# A nanobody against Campylobacter dihydroneopterin aldolase

The target is dihydroneopterin aldolase from Campylobacter, an enzyme of folate biosynthesis. The nanobody addresses a mostly helical site where hydrophobic side chains lie among charged and polar ones. Nothing here has been assayed: all structures and effects on binding are computed.

Target sequence: MQEFKLKIKDLEFETIIGILDFEREKKQRIVLNAEFLYEFSEEILDYRLLREFLLQAFDKNFDTLENALVYFQEHIPKNFKNITYFHIELSKTQIFKDCLVSVSLEYKR

Starting binder: QLQLVESGGGLVQAGGSMRLSCAASRNIELYIMGWHRQAPGKQRELVAKIGLVGIDYADSVKGRFTISRDNTKNTVYLQMNSLKVEDTAVYYCAAHKLSARKTYWGQGTQVTVSS

This is the structural model for those sequences.
């Protein structure tokens, strides 16, 4: 059975995330990078749906990057059943002037 | 570009039921679809929304109202049960696509609940 890799690169959006007082009050820019392995089958992996799912999840205003990643670990397999693996990295681009801060999670079926 | 047309409003007795429909001019699968309402002299408020990550309801309508969608018909529904006089408002369909950063609104349909 063939597996394919879908990449979503440099998906940018703004959301409330983080535990610092200013993070709870103002949206900050997040960059999401992901890759997904999926089985080729009669049921296609619609990357338009996947992209919108990732974006809509951040309406939940997660407290931490880790909480968002745990949400994805739980809910992506429920909503996209042919995905067998994913790696998602979330980056805060505005917290420091001199570096980006990123957290990532890996899921295997 | 996306046109929304509400239907199904009208006059109903308190305790009764009514179903609103919102027909979209294009596929709505990628949109957060919602119902808002505005009573006379009040701000427009969210009633219910449905998207890829789930469904949310205003506290005042939980257990009484049900939002649903049929992507094959490009239609969103609001089933309203156990209606109260305070549910009287103009009900608006809304569509929001986060990737496009745009919200589209229908013209509204009047719902009047009489005691």
């Amino acid at each position: 059975m063939q597996e394919f890799k879908l990449k979503i690169k440099d998906l940018e959006f703004e959301t409330i995330i983080g535990i610092l007082d200013f993070e709870r009050e103002k949206k900050q820019r997040i960059v999401l990078n992901a890759e997904f392995l999926y089985e080729f089958s009669e049921e296609i992996l619609d990357y338009r749906l996947l992209r919108e799912f990732l974006l809509q999840a951040f309406d939940k205003n997660f407290d931490t990057l880790e909480n968002a990643l745990v949400y994805f670990q739980e809910h992506i397999p429920k909503n996209f059943k042919n995905i067998t693996y994913f790696h998602i990295e979330l980056s805060k681009t505005q917290i420091f002037k001199d570096c980006l801060v990123s957290v990532s999670l890996e899921y295997k079926r | 570009q996306l046109q929304l047309v509400e239907s199904g409003g009208g006059l109903v007795q308190a305790g009764g039921s009514m179903r609103l429909s919102c027909a979209a001019s294009r596929n709505i699968e990628l949109y957060i679809m919602g119902w808002h309402r505005q009573a006379p002299g009040k701000q427009r408020e969210l009633v219910a929304k449905i998207g890829l990550v789930g469904i949310d309801y205003a506290d005042s309508v939980k257990g009484r109202f049900t939002i649903s969608r049929d992507n094959t018909k490009n239609t969103v529904y609001l089933q309203m049960n156990s209606l109260k006089v305070e549910d009287t408002a103009v009900y608006y369909c809304a569509a929001h696509k986060l990737s496009a950063r745009k919200t589209y609104w229908g013209q509204g349909t009047q719902v009047t609940v009489s005691s």

Numbering is sequential along each chain and follows no antibody scheme. Each trial makes substitutions in the best binder so far, called the reference, and is compared with it.

## The loops around target Glu52 and Gln56

Trial 1 is L30Y+S99Y. In CDR1, Leu30 rests on target Arg48, Leu49 and Glu52, and in CDR3, Ser99 hydrogen-bonds to that glutamate. If the binder takes on both tyrosines, its engagement is predicted to be greatly impaired. No reliable pose emerges. A ring may not fit where the small serine sits, though its effect is not isolated.

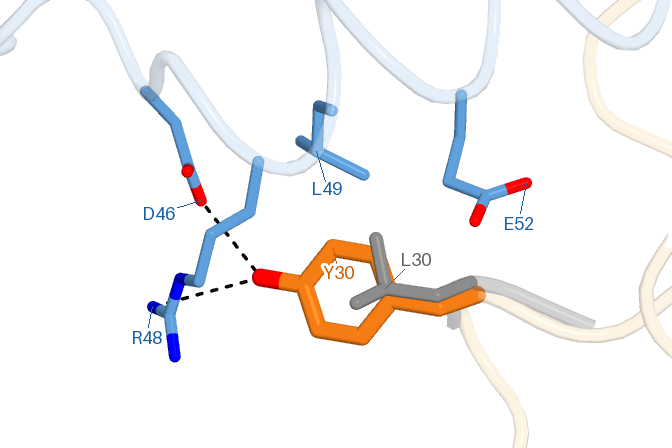
L30Y beside target Asp46, Arg48, Leu49 and Glu52, with the old side chain gray, the new one orange and target residues blue. In every panel, a dashed line is a polar contact in that particular model; the description keeps to bonds found in a majority of the models.

Trial 2, L52G+S99T, changes the same serine along with CDR2's Leu52, which lies against target Leu49, Glu52, Phe53 and Gln56 and has a backbone hydrogen bond to Gln56. Should the pair be adopted, the target is expected to be held far more weakly. The binder cannot be placed with confidence, plausibly because glycine removes a central hydrophobic side chain.

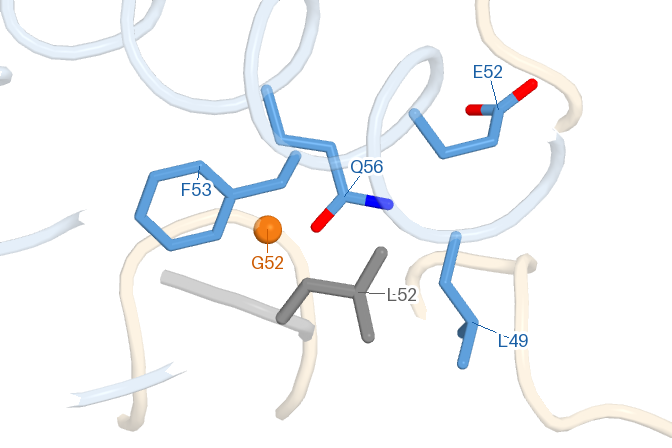
L52G, overlaid on the reference pose, with target Leu49, Glu52, Phe53 and Gln56.

Trial 3, I32L+L52Q+V53T+S99N, also involves CDR1's Ile32, which touches target Gln56, and CDR2's Val53, which touches target Phe53, Gln56 and Ala57. The combination severely compromises predicted affinity and leaves the pose uncertain. Making CDR2 more polar may spoil its fit against the target's phenylalanine.

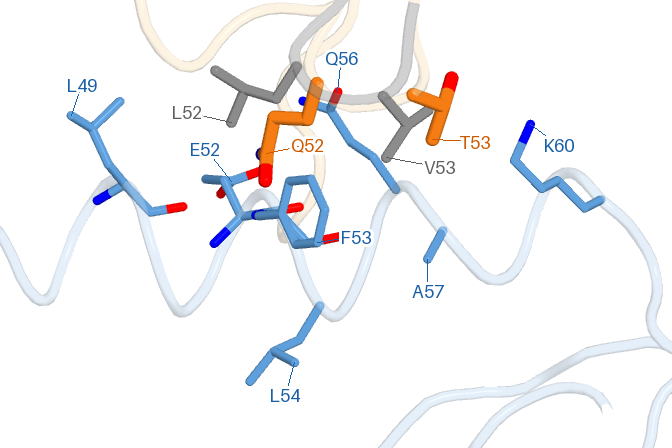
L52Q+V53T, overlaid on the reference pose, near target Phe53, Gln56 and Ala57.

For trial 4, consider L30N+L52H+K97Y+S99W, which replaces CDR3's Lys97 together with other neighbours of target Glu52. Modelled binding is much worse. With no dependable pose, contacts cannot say which substitution matters.

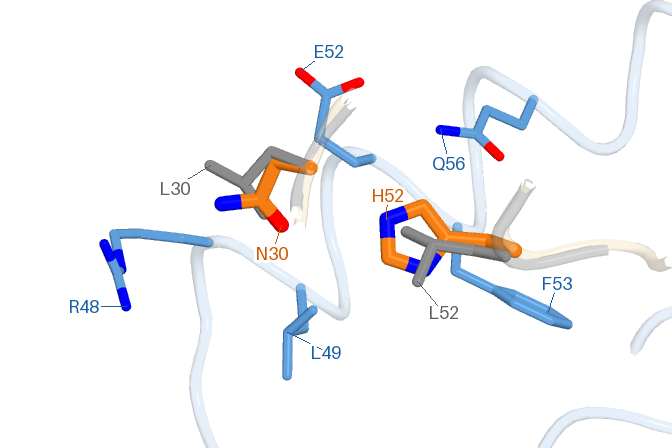
L30N+L52H, overlaid on the reference pose, near target Arg48, Glu52 and Phe53.

Trial 5, E29I+L52F, alters CDR1's Glu29 and CDR2's Leu52, both in contact with target Leu49. The variant is predicted to be strongly affinity-lowering, and its placement is unresolved. Phenylalanine keeps the hydrophobicity of leucine, so shape may also count.

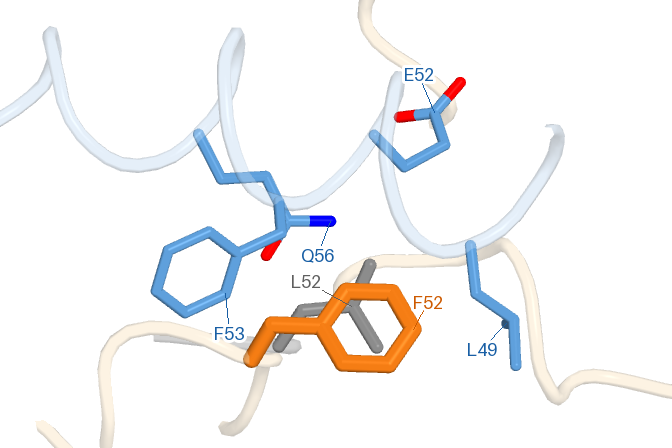
L52F with target Leu49, Glu52, Phe53 and Gln56.

Trial 6, L52H+V53Y, replaces the aliphatic pair covering target Phe53. The expected effect is that binding gets far weaker. No convincing pose results, which suggests that at least one of the rings suits this patch poorly.

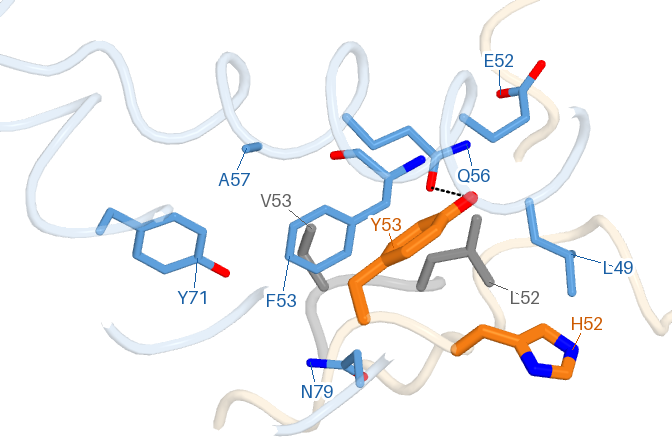
L52H+V53Y near target Phe53, Gln56, Tyr71 and Asn79.

Trial 7, L52F+V53L+K97L+L98Y, changes that pair, Lys97 beside target Glu52, and CDR3's Leu98, which leans on target Leu55 and Gln56. If the binder takes these on, engagement is predicted to be impaired. Phe52 keeps the leucine's neighbours but loses the backbone hydrogen bond to target Gln56, while Leu53 trades target Ala57 for Tyr71. Leu97 stays against target Glu52, and Tyr98 adds a backbone hydrogen bond to it and reaches target Asp59. A bulkier CDR2 may sit less well, outweighing the added contacts.

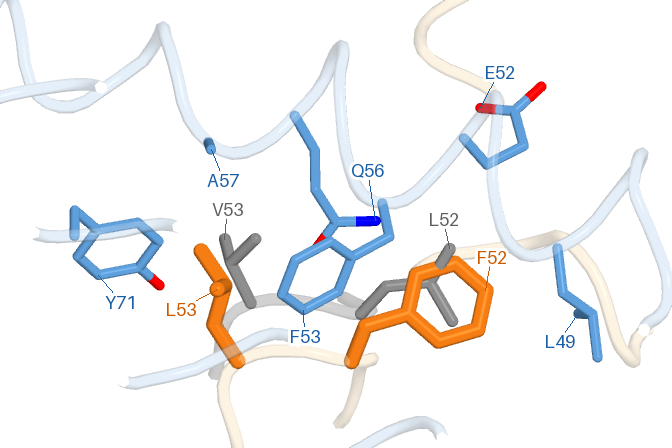
L52F+V53L near target Phe53, Gln56, Ala57 and Tyr71.

## CDR1 and CDR3 along the helix

Trial 8, L30W+L98I, replaces the binder leucines lying on target Arg48 and Leu55, respectively. Should it be adopted, the predicted hold on the target is far weaker. No trustworthy pose is found. Tryptophan may be too large, or the branching of isoleucine awkward for CDR3.

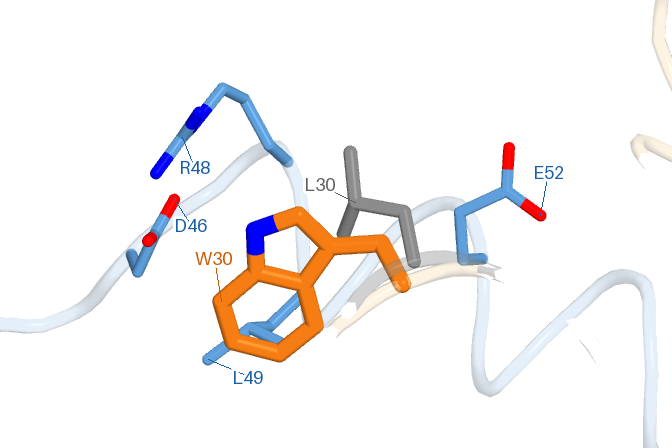
L30W, overlaid on the reference pose, with target Asp46, Arg48, Leu49 and Glu52.

Trial 9, L30Y+K97L, changes Leu30 and Lys97, both against target Glu52. The pair boosts predicted affinity and becomes the reference. Tyr30 stays on target Arg48 and Leu49, leaves Glu52, and gains a hydrogen bond to Asp46 and a backbone one to Gln56. Leu97 touches target Glu52 as the lysine did. Tyrosine plausibly helps by combining a packing surface with a polar tip, though the credit cannot be divided. Its presence here points to S99Y as the likelier problem in trial 1.

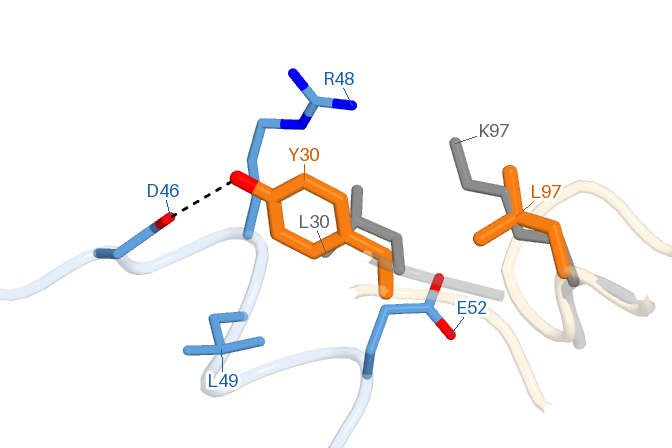
L30Y+K97L with target Asp46, Arg48, Leu49 and Glu52.

For trial 10, consider Y30M+L98A, which replaces the tyrosine bonded to target Asp46 and the leucine on target Leu55 and Gln56. Computed binding improves, and both substitutions are carried forward. Met30 gives up target Asp46, regains Glu52 and keeps the backbone bond to Gln56. Ala98 exchanges its packing for a backbone hydrogen bond to target Glu52. Elsewhere, binder Lys49 loses a salt bridge to target Asp59, and binder Leu52 leaves target Leu49. Alanine may let CDR3 settle closer, but these contacts do not fully explain the gain.

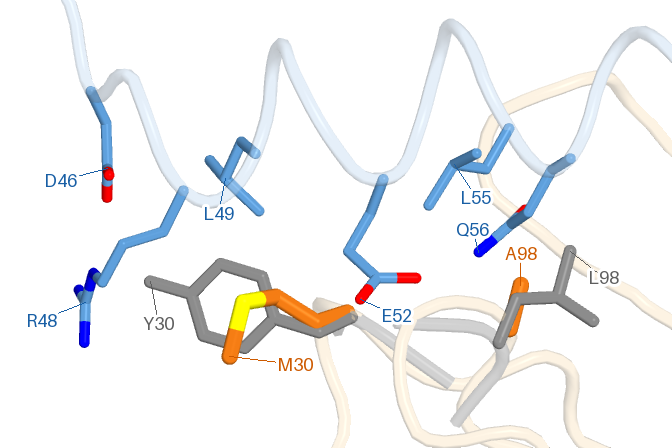
Y30M+L98A near target Asp46, Glu52, Leu55 and Gln56.

## The flanks at target Leu49 and Asp59

Trial 11 is E29K+K49H. Binder Glu29 rests on target Leu49, while Lys49 in CDR2 now only grazes target Asp59. The variant is predicted to be affinity-lowering. Lys29 keeps the contact with target Leu49, which binder Leu52 regains, and His49 finds no lasting partner. Losing a positive charge near the aspartate may be the cost, although that contact was marginal.

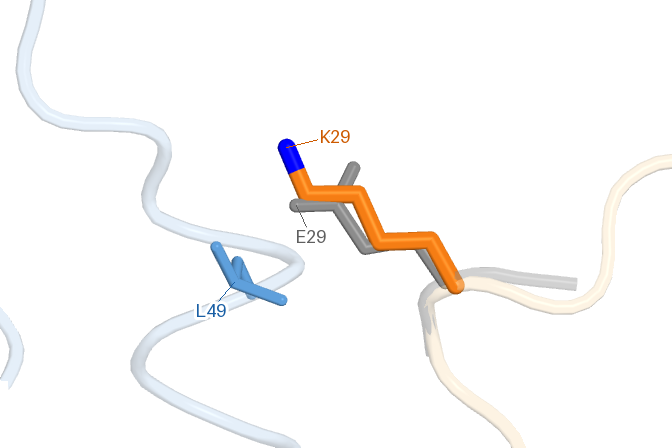
E29K beside target Leu49.

Trial 12, K49R+L52I, changes the same lysine and the leucine on target Glu52, Phe53 and Gln56. The predicted effect is that binding gets weaker. Arg49 still only brushes target Asp59, while Ile52 keeps the leucine's contacts and adds target Leu49. Binder Ala98 picks up target Leu55, and binder Val53 moves from target Gln56 and Ala57 to His75 and Asn79. Branching next to the backbone may be shifting CDR2 unfavorably.

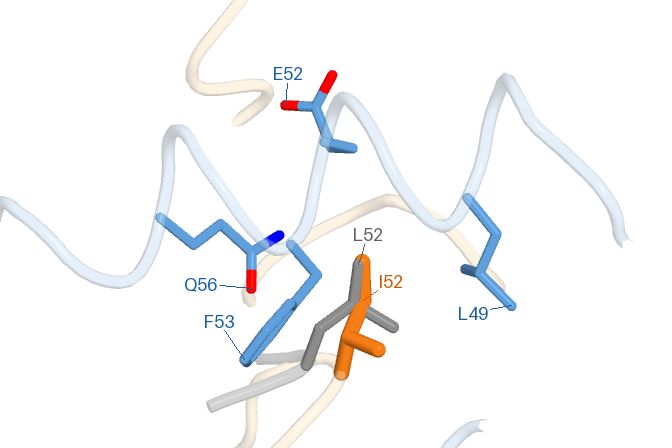
L52I with target Leu49, Glu52, Phe53 and Gln56.

## The helix face from target Asp46 to Lys60

Trial 13 is I32K+V53I+L97A+S99A. Ile32 touches target Gln56, and Val53 spans target Phe53, Gln56, Ala57 and Lys60. Leu97 lies on target Glu52, to which Ser99 has both backbone and side-chain hydrogen bonds. With these substitutions, engagement is expected to be greatly impaired. Lys32 forms a salt bridge with target Asp59 and Ala98 reaches target Leu55, but Ile53 loses target Phe53. Ala97 scarcely meets target Glu52, and Ala99 retains only the backbone bond. The new charge pair apparently cannot offset the losses at the centre.

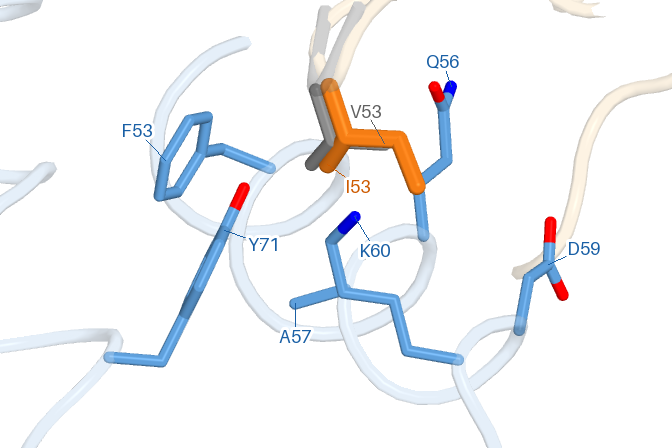
V53I near target Phe53, Gln56, Ala57 and Lys60.

Trial 14, M30E+I32T, replaces the methionine on target Arg48, Leu49 and Glu52 and the isoleucine on target Gln56. Should it be adopted, the target is expected to be held about equally tightly, so the reference stands. Glu30 loses target Arg48 and sits near the like charge of Glu52, but keeps its backbone bond to Gln56. Thr32 hardly reaches target Gln56, and binder Leu52 regains target Leu49. Both substituted positions seem fairly tolerant, perhaps helped by the surviving backbone bond.

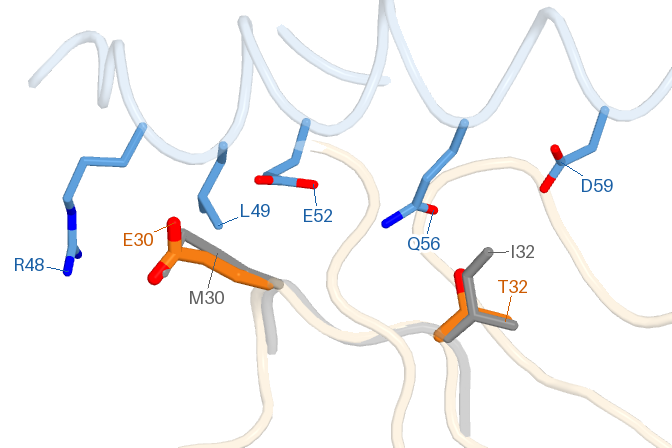
M30E+I32T near target Arg48, Leu49, Glu52 and Gln56.

Trial 15, V53I+S99M, changes the valine on target Phe53 and the serine bonded to target Glu52. The pair sharply compromises predicted affinity, and no pose is credible. Methionine cannot supply the serine's hydroxyl, and isoleucine may crowd CDR2.

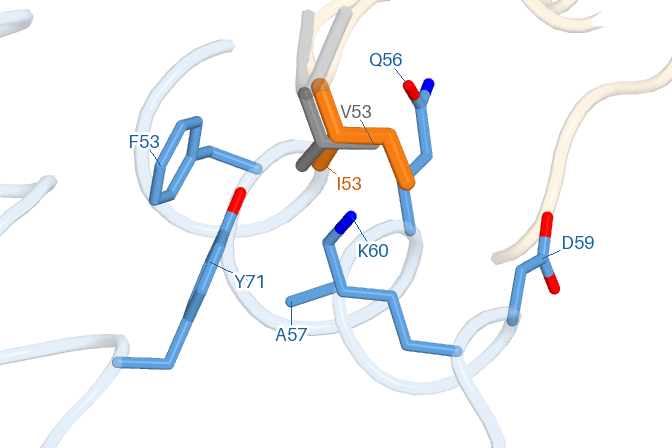
V53I near target Phe53, Gln56, Ala57 and Tyr71.

For trial 16, consider I32V+K49I+A98D+S99T. Ile32 meets target Gln56, Lys49 skims target Asp59, and Ala98 and Ser99 hydrogen-bond to target Glu52. Modelled binding is much worse, with no settled pose. Asp98 may be repelled by the glutamate, and threonine, despite its hydroxyl, may not fit the serine's place.

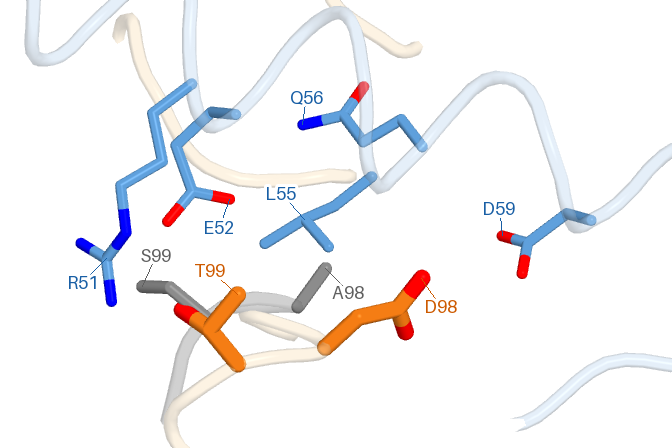
A98D+S99T, overlaid on the reference pose, near target Arg51, Glu52, Leu55 and Asp59.

Trial 17, E29K+M30Y+I32V+M33L, lies wholly in CDR1. Glu29 touches target Leu49, Met30 covers target Arg48, Leu49 and Glu52, Ile32 meets target Gln56, and Met33 has no stable target contact. The variant is predicted to be affinity-enhancing and becomes the reference. Lys29 adds a salt bridge to target Asp46. Tyr30 keeps the methionine's contacts, lies against target Asp46 and hydrogen-bonds to both Asp46 and Arg48. Val32 stays on target Gln56, Leu33 still lacks a steady partner, and binder Leu52 returns to target Leu49. E29K forms no such bridge in trial 11, so lysine and tyrosine may cooperate here, though neither is isolated.

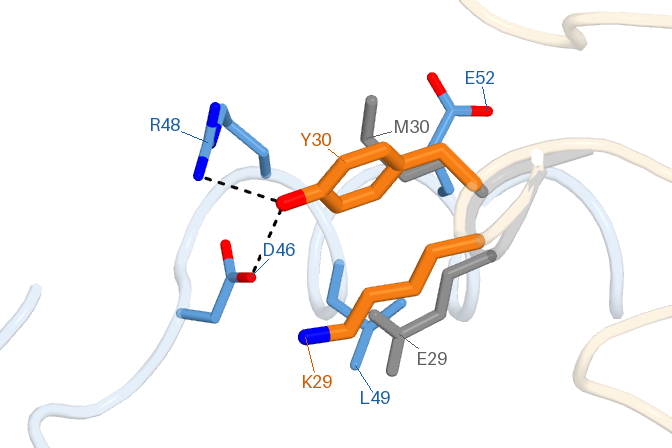
E29K+M30Y with target Asp46, Arg48, Leu49 and Glu52.

## The whole interface

The best design is that of trial 17, predicted to bind far better than the start. It carries E29K+M30Y+I32V+M33L from that trial, K97L from trial 9 and L98A from trial 10.

Best binder: QLQLVESGGGLVQAGGSMRLSCAASRNIKYYVLGWHRQAPGKQRELVAKIGLVGIDYADSVKGRFTISRDNTKNTVYLQMNSLKVEDTAVYYCAAHLASARKTYWGQGTQVTVSS

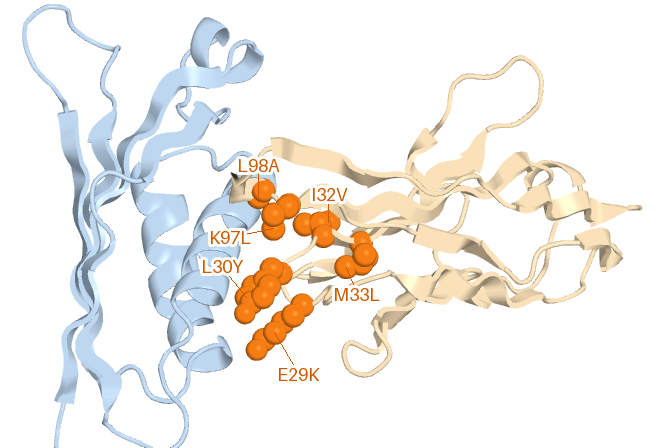
The whole final complex, with the target pale blue, the binder pale orange and side chains that differ from the start as orange spheres.

The predictions favor compact aliphatic side chains, Leu52 and Val53, against target Phe53 and Gln56, and a small hydrogen-bond donor, Ser99, at target Glu52. Every variant that changes one of these fares worse, although always alongside other substitutions. The rest of the favored CDR3 also gathers at that glutamate, with Leu97 packing against it and the small Ala98 bonding through the backbone.

CDR1 has more room for change. There the predictions favor a positive charge at position 29 and tyrosine at 30, facing target Asp46 and Arg48, with a modest side chain such as valine at 32. They argue against rings, polar residues or glycine in the CDR2 pair, against even conservative swaps at binder positions 52, 53 and 99, and, more tentatively, against tryptophan at 30 or an acid at 98.